Mutational analysis of an antibody Fv against a Bacillota nucleotidyltransferase

The target is a nucleotidyltransferase from Bacillota, or possibly one domain of it: MTKKYIMFLEDILKCIDKIEEYTKGMDFEKFRNNQLVIDAVIRNLEVIGEASKYVPDEIRESYPSVPWKSMIGLRNILIHEYFGIDEEIVWEIVSSDLKKIKPVIEEIIRNS

The starting Fv, with VH and VL each numbered sequentially, is: VH: EVQLQESGPSLVKPSQTLSLTCSVTGDSVSRHPWSWIRKFPGNKLEYMGYISKNGKTYYHPSLKSRISITRDTSKNQHYLQLSSVTTEDTATYYCANGLLAYWGEGTLVTVSA VL: DIVLTQSPATLSVTPGDSVSLSCRASQSVDVLLHWYQQKSHESPRLLIKYLSMLASGIPSRFSGSGSGTDFTLSINSVETEDFGMYFCQQKDSPPVTFGGGTKLEIK

A model of the two together, with the target as the first chain:
């Protein structure tokens, strides 16, 4: 059984949980005005991206509703931001994209 | 809810300066980067440049000598100026947010004698 | 400048067909590749951001895939509202550039 990847899926979930805790009770206006929270969220998104690299291709192909390649590229999305639009991108990821991803990651772990 | 509306002349003569206004409603112009894009006849899109939250600008290198993007926070507007226009500047001009997720309706500007 | 080459230039289909639109970059743009739809007399509409992330309000019949230099927009079961122009766009390296577009039209 090659189940080392479950640890990385659990790391992804832990980071999502931290992001949810850090942004609890916020709307975009509160978020964009809190640089400490923005920095903490970005760090956890980078960890999500790194952990995603270690999820096997066969798992990724079985769960294509998760944007695996986009998640792996999160560091480049967040660091290489040339237009000063990071807060809007970060907030869309936090408020929408991660909410779609989280239950699928939980399903993968349950079925493994 | 952010809304964008371009305004300005539909006809400009060669060698003149094209001046367009983007009126922003639903958010402050100082809180976001804002972009200008144009679409030429034949469906070619060109990113022209932007103004950052902090008022810093970036311009497409081919336009750098002719373009100016500015803003007025009291009017909640941002502006495009393109000097020394030629018929090759005939296009539909759009303003958009920095994510290019919200676009204005676009305004056709024809450069003709 | 990074050149984005879209193919085919025109794709004629019947509603219900599934289609794929190609975008090829002259150099790697990593995951910083986006897709837009533009219908006649309308503004561009963001469909897919960052390779494969579906934009808000976009139906799940749209999807993005690819890597590095070769990218695909897929539409599963085309609907009549989907006809129009489709553009890819990169923000990896300045200047920001767009592809030449693919026209999706009714057969």
């Amino acid at each position: 059984m090659t189940k080392k990847y479950i640890m990385f899926l659990e790391d992804i979930l832990k980071c999502i949980d931290k992001i949810e805790e850090y942004t609890k009770g916020m709307d975009f206006e509160k978020f964009r005005n809190n640089q400490l929270v923005i920095d903490a969220v970005i760090r956890n998104l980078e960890v999500i991206g790194e952990a995603s690299k270690y999820v096997p291709d066969e798992i990724r192909e079985s769960y294509p509703s998760v944007p695996w390649k986009s998640m792996i590229g999160l560091r480049n999305i967040l660091i290489h931001e040339y237009f000063g639009i990071d807060e809007e991108i970060v907030w869309e990821i936090v408020s929408s994209d991660l909410k779609k991803i989280k239950p699928v990651i939980e399903e993968i772990i349950r079925n493994s | 809810e952010v809304q964008l509306q371009e305004s300005g002349p539909s006809l400009v003569k060669p060698s003149q300066t094209l001046s367009l206004t983007c009126s922003v409603t639903g958010d402050s112009v100082s809180r976001h980067p804002w972009s200008w894009i144009r679409k030429f006849p034949g469906n070619k899109l060109e990113y022209m440049g932007y103004i950052s939250k902090n008022g810093k600008t970036y311009y497409h290198p081919s336009l750098k000598s002719r373009i100016s993007i500015t803003r007025d926070t009291s009017k909640n507007q941002h502006y495009l100026q393109l000097s020394s226009v030629t018929t090759e500047d005939t296009a539909t001009y759009y303003c958009a947010n920095g994510l290019l997720a919200y676009w204005g309706e676009g305004t056709l500007v024809t450069v003709s004698a | 400048d990074i050149v984005l080459t879209q193919s085919p230039a025109t794709l004629s289909v019947t509603p219900g067909d599934s289609v794929s639109l190609s975008c090829r970059a002259s150099q790697s743009v990593d995951v910083l590749l986006h897709w837009y739809q533009q219908k006649s007399h309308e503004s561009p509409r963001l469909l897919i951001k960052y390779l494969s992330m579906l934009a808000s309000g976009i139906p799940s019949r749209f999807s993005g895939s690819g890597s590095g230099t070769d990218f695909t927009l897929s539409i599963n079961s085309v609907e009549t509202e989907d006809f129009g122009m489709y553009f890819c766009q990169q923000k990896d390296s300045p200047p920001v550039t767009f592809g030449g577009g693919t026209k999706l039209e009714i057969k």

All structures and binding changes described here are computed, reflecting how a model judges each predicted interface, and none is measured.

The first variant changes R to W at VH position 31 and, in VL, K to Y at 49, Y to W at 50 and S to Y at 52. It ranks far worse than the starting design, which remains the parent sequence. The model cannot place it reliably, so only the old contacts are informative. VH R31 forms a salt bridge with target E29, VL K49 pairs with target E92 and D97, and VL Y50 and S52 hydrogen-bond to target S70. Losing salt bridges while adding bulk may be more than the site tolerates.

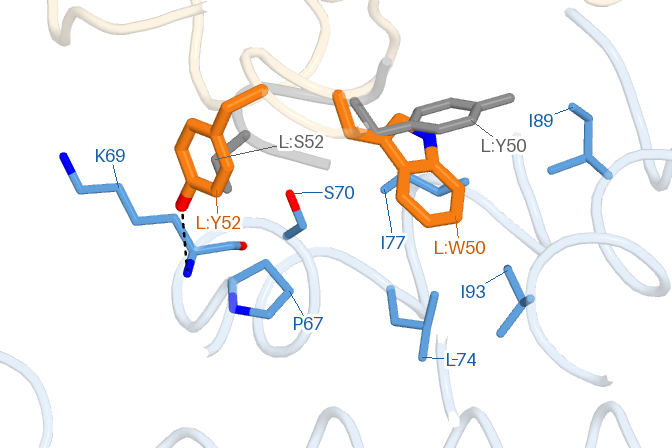
VL Y50W and S52Y near target K69, S70, I77 and I89, with old side chains in gray, new ones in orange and target residues in blue. Here and below, any dashes link polar atoms that lie close in one sampled model; some don't hold up in repeat predictions, and the text doesn't count them.

The next variant combines P to Y at VH position 33 with S to E at VL 52, A to M at VL 55 and P to L at VL 94. It comes out ahead in the prediction and becomes the parent sequence. VH Y33 trades proline's contact with target I85 for packing and a backbone hydrogen bond at target F83. VL L94 also reaches F83, while keeping target Y82. VL E52 accepts hydrogen bonds from the backbone of target W68, K69 and S70, an arrangement suited to a carboxylate near the start of a helix. VL M55 only grazes the target. The gain cannot be assigned to any one mutation.

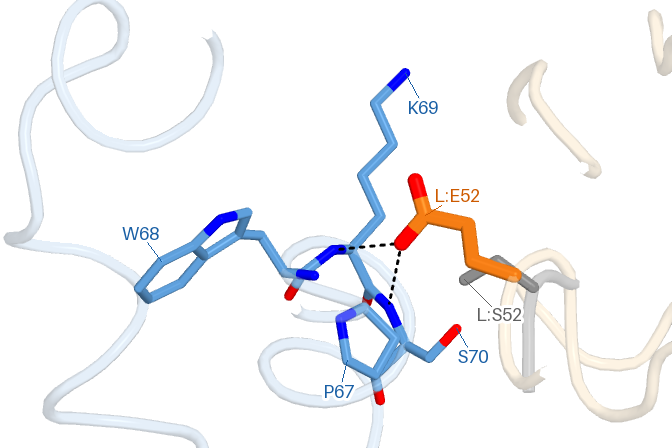
VL S52E beside target P67, W68, K69 and S70.

Changing K to Y at VH position 53, L to I at VH 99, L to Y at VL 51 and L to M at VL 94 gives a far lower predicted affinity. No dependable complex emerges. In the parent, VH K53 pairs with target E87, while the three leucines rest against the target: VH L99 on E88 and I89, VL L51 on K69, and VL L94 on Y82 and F83. The lost charge or the altered shapes could be responsible.

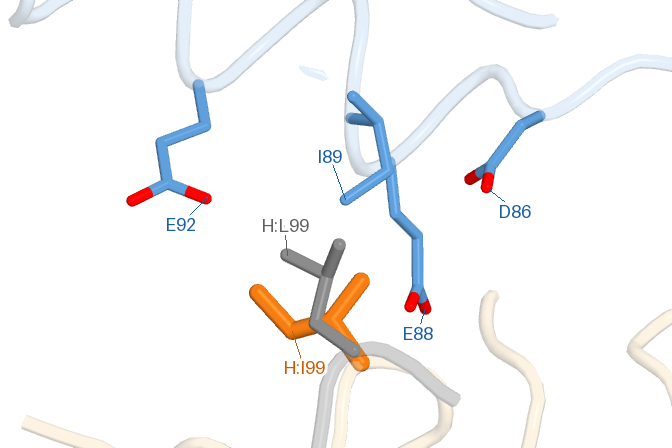
VH L99I with target D86, E88, I89 and E92.

A variant with Y to F at VH position 50 and E to L at VL 52 ranks far worse. VH F50 still touches target F83. VL L52 stays against target P67 and K69, but its nonpolar side chain cannot accept hydrogen bonds and may leave the target backbone covered without a partner. VL D92 and L94 also lose contacts with target H80 and F83, respectively.

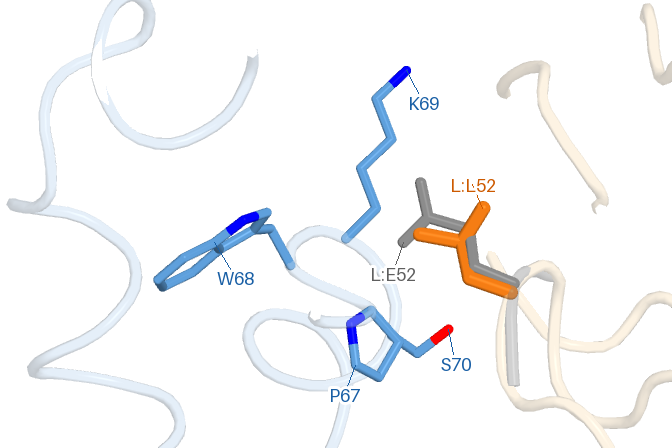
VL E52L against target P67, W68, K69 and S70.

Next come Y to H at VH position 33, L to D at VH 99, E to D at VL 52 and K to G at VL 91. Together they are expected to reduce affinity greatly. VH H33 loses the hydrogen bond to target F83, and VL G91 gives up both F83 and target H80. The shorter VL D52 no longer reaches target W68. VH D99 keeps its contact with target I89 but brings a negative charge to an acidic region, which is probably unfavorable.

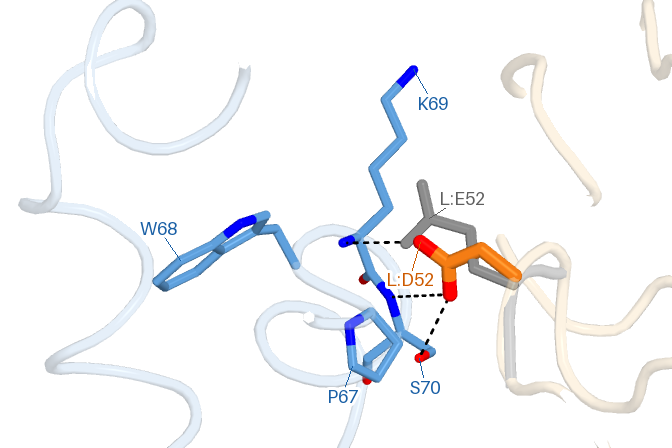
VL E52D alongside target P67, W68, K69 and S70.

With L to Y at VH position 99 and A to R at VH 101, predicted affinity is higher, and both mutations enter the parent sequence. VH Y99 preserves the packing against target E88 and I89. Where alanine had no stable contact, VH R101 forms a salt bridge with target E92. VL K49 loses that partner but keeps target D97, so each acid now has its own basic residue, a plausible source of the gain.

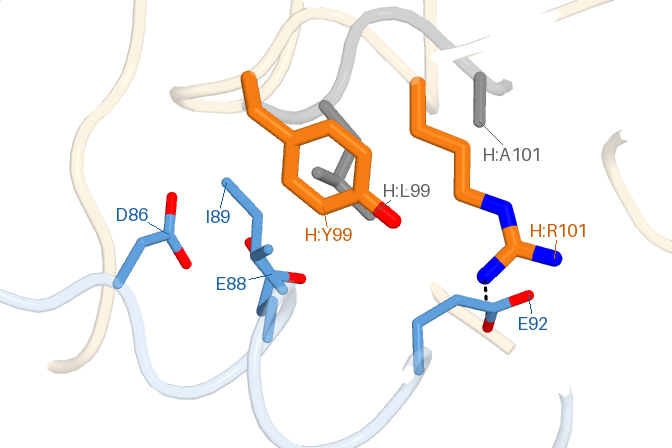
VH L99Y and A101R near target D86, E88, I89 and E92.

The following variant changes H to K at VH position 32 and, in VL, M to R at 55, S to A at 56 and L to V at 94. It falls far behind in the prediction. VH H32 hydrogen-bonds to target R32 and E88, whereas lysine sets a positive charge beside that arginine. VL A56 loses the hydrogen bond to target S96, VL V94 misses target F83, and VH Y99 leaves target E88 and I89. New salt bridges from VH R101 to target D86 and E88 evidently do not compensate.

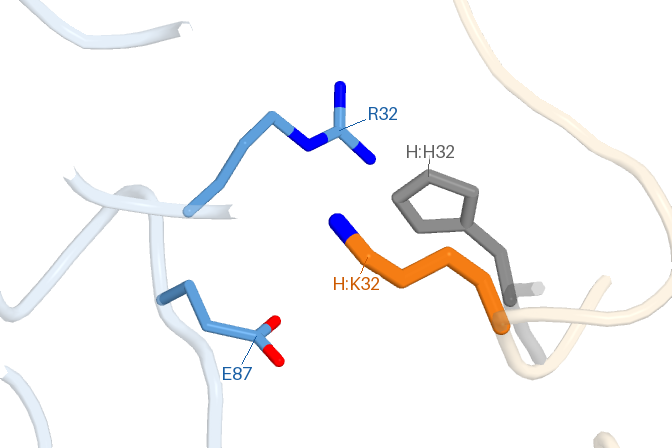
VH H32K near target R32 and E87, with the old binder superimposed on the new pose.

Mutating H to F at VH position 32, Y to S at VH 99, K to N at VL 49 and Y to P at VL 50 yields a variant that ranks far worse. Its position on the target is uncertain. The mutations remove the salt bridge to target D97, the polar group facing target R32, and two tyrosines covering target I89. Proline may also distort the VL backbone that bonds to target S70.

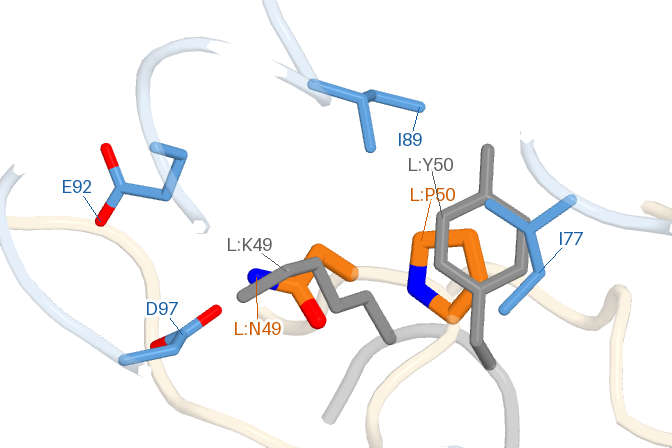
VL Y50P and K49N with target I77, I89, E92 and D97.

Another variant alters VL alone, with L to M at position 32, L to I at 51, K to R at 91 and L to M at 94. Predicted affinity is much lower. VL M32 retains target I77, but VL I51 only brushes target K69. VL R91 loses target H80 and F83, and VL M94 makes no lasting contact. These chemically conservative exchanges suggest that shape matters, especially around the target loop bearing Y82 and F83.

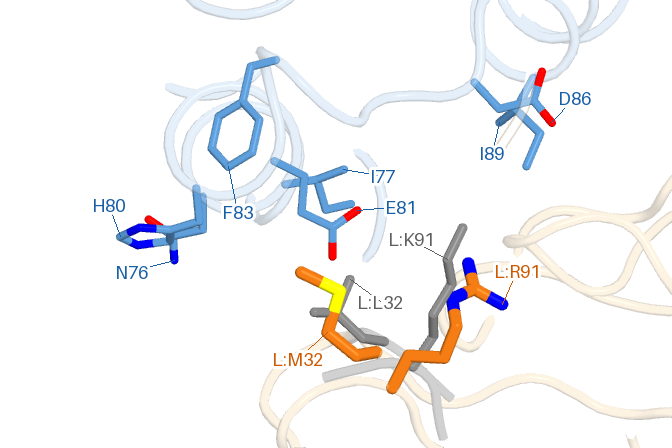
VL L32M and K91R near target I77, H80, E81 and F83.

The pair M to F at VL position 53 and D to K at VL 92 is expected to enhance affinity and is carried into the parent sequence. VL F53 meets the same target residues as methionine, P67, S70 and D97, while VL K92 loses a backbone hydrogen bond to target H80. The contacts do not explain the gain, although a rigid ring may fit better and lysine may suit the acidic surroundings.

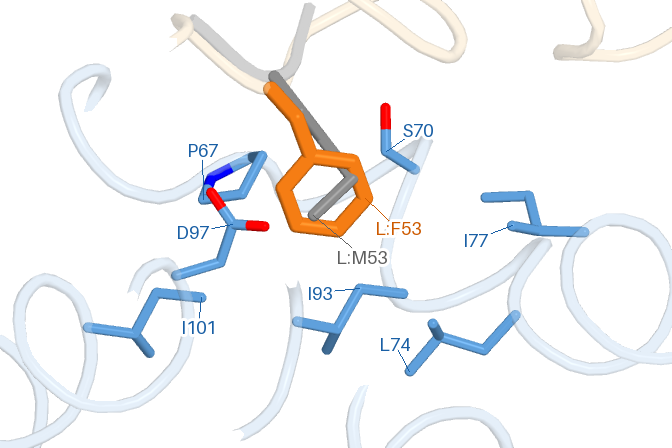
VL M53F among target P67, S70, L74, I93 and D97.

Introducing E to D at VL position 52 and S to I at VL 93 puts the design far behind in the prediction. VL D52 still bonds to target S70 but loses the backbone of target W68 and K69. VL I93 makes no stable contact, where serine lightly touched target Y82. Aspartate may bring a charge to this site without the reach to satisfy it, though the isoleucine could also contribute.

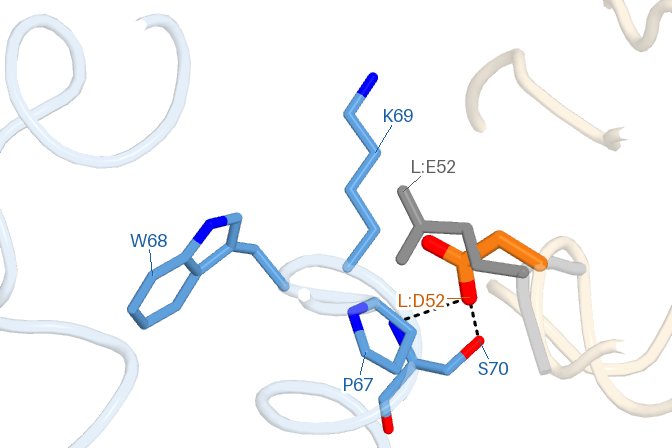
VL E52D next to target P67, W68, K69 and S70.

A further variant carries H to K at VH position 32 and, in VL, V to Q at 31, L to T at 51 and F to Y at 53. It ranks far worse. The Fv shifts on the target, with VH K32 again close to the like charge of target R32 and VH R31 parted from target E29. VL Q31 loses target G73, VL T51 loses target K69, and VL Y53 moves from the site at target P67 to target I89. The shift obscures the individual effects.

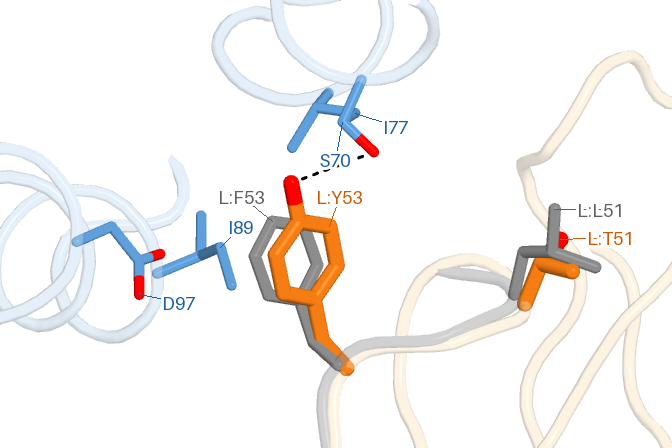
VL F53Y and L51T near target S70, I77, I89 and D97, with the old binder superimposed on the new pose.

With K to S at VH position 56 and E to G at VL 52, predicted affinity is essentially unchanged, and the parent sequence is retained. Neither residue at VH 56 engages the target. VL G52 keeps only its backbone hydrogen bond to target S70, so the glutamate's additional bonds appear dispensable here. An empty site may cost less than a poorly matched side chain such as leucine or aspartate.

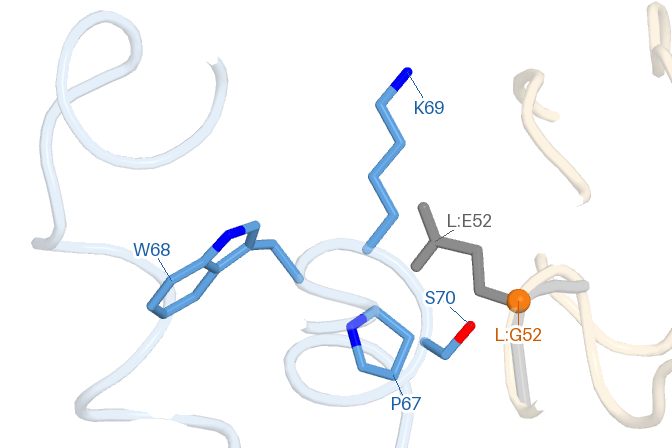
VL E52G beside target P67, W68, K69 and S70.

Changing E to S at VL position 52 and F to M at VL 53 restores two starting residues and ranks worse. VL S52 bonds only to target S70, and VL M53 keeps the partners of phenylalanine. Because glycine at VL 52 is tolerated, the loss of the ring is the likelier cause, although it is not tested alone.

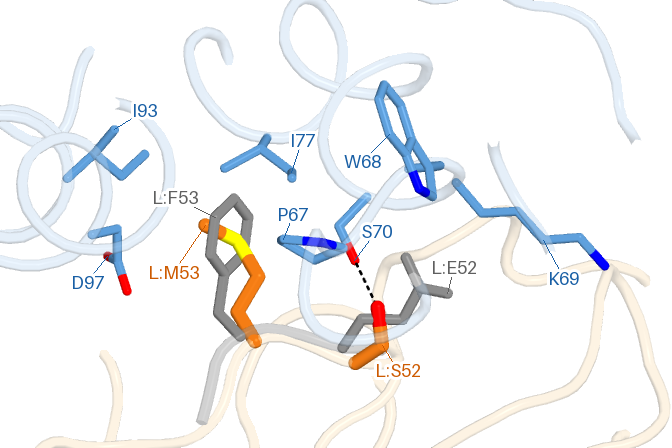
VL F53M and E52S with target P67, K69, S70 and D97.

The next combination is Y to I at VH position 33 and, in VL, E to G at 52, F to W at 53 and S to N at 56. It comes out behind in the prediction. VL W53 reaches further, adding target M71, L74, I77, I93 and I101, and VH I33 still touches target F83. VL N56 bonds to target K100 instead of S96, while VL L54 loses its bond to K100. More extensive contact thus does not guarantee a better prediction, and tryptophan may crowd the site.

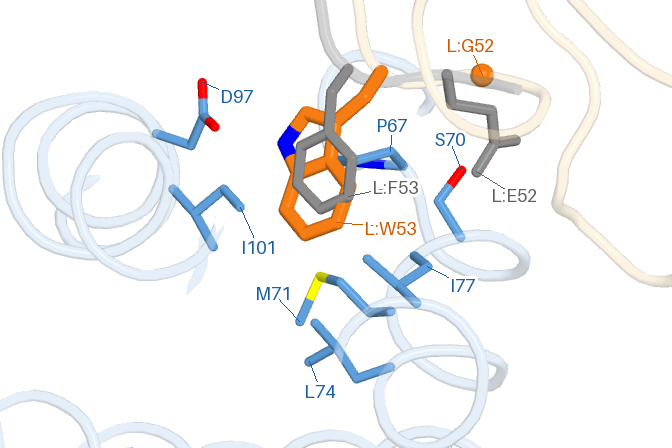
VL F53W and E52G among target P67, S70, M71, L74 and I101.

Mutating H to V at VH position 32 and D to N at VL 30 leaves the design level in the prediction, so neither is adopted. VH V32 keeps target F28 and E88 but loses the hydrogen bond to target R32, and VH D27 now lies near the like charge of E88. VL N30 gains a hydrogen bond to target N76, which aspartate scarcely contacted. These changes may offset one another.

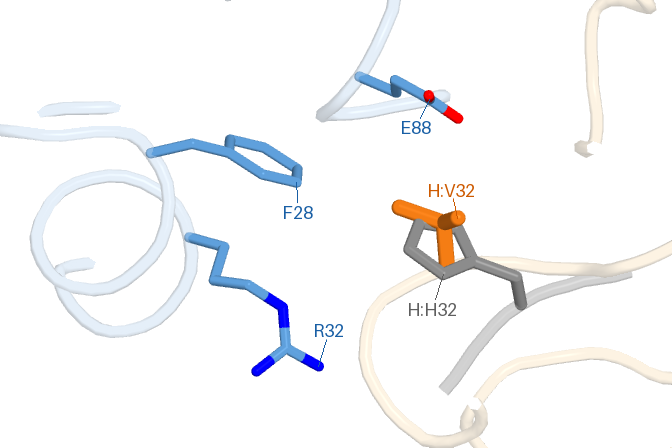
VH H32V with target F28, R32 and E88.

The best design ranks far better than the start and has a confidently predicted interface. It carries VH P33Y, L99Y and A101R, and VL S52E, M53F, A55M, D92K and P94L: VH: EVQLQESGPSLVKPSQTLSLTCSVTGDSVSRHYWSWIRKFPGNKLEYMGYISKNGKTYYHPSLKSRISITRDTSKNQHYLQLSSVTTEDTATYYCANGYLRYWGEGTLVTVSA VL: DIVLTQSPATLSVTPGDSVSLSCRASQSVDVLLHWYQQKSHESPRLLIKYLEFLMSGIPSRFSGSGSGTDFTLSINSVETEDFGMYFCQQKKSLPVTFGGGTKLEIK

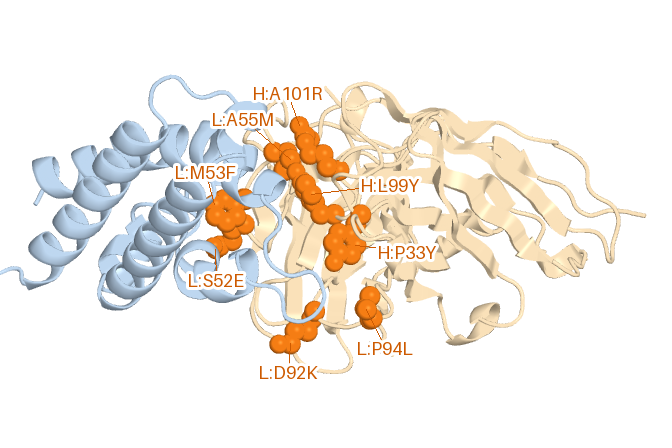
The final complex, with the target in pale blue, the binder in pale orange and side chains that differ from the start as orange spheres.

For this target, the predictions favor well-fitted hydrophobic surfaces flanked by complementary charges. The target loop at Y82 and F83 is best served by tyrosines at VH 33 and 50, lysine at VL 91 and leucine at VL 94. Target I77 and I89 take aliphatic and aromatic cover from VL V31, L32 and Y50 and VH Y99, while the site between target P67 and D97 suits phenylalanine at VL 53. Target E29, E92 and D97 pair with basic residues at VH 31, VH 101 and VL 49. The target backbone from W68 to S70 accommodates glutamate at VL 52, with glycine tolerated. Although mutations are only tested in combination, the predictions argue against lysine at VH 32 beside target R32, an acid at VH 99, aspartate or bulky nonpolar residues at VL 52, and changes of shape at VL 51, 91 and 94.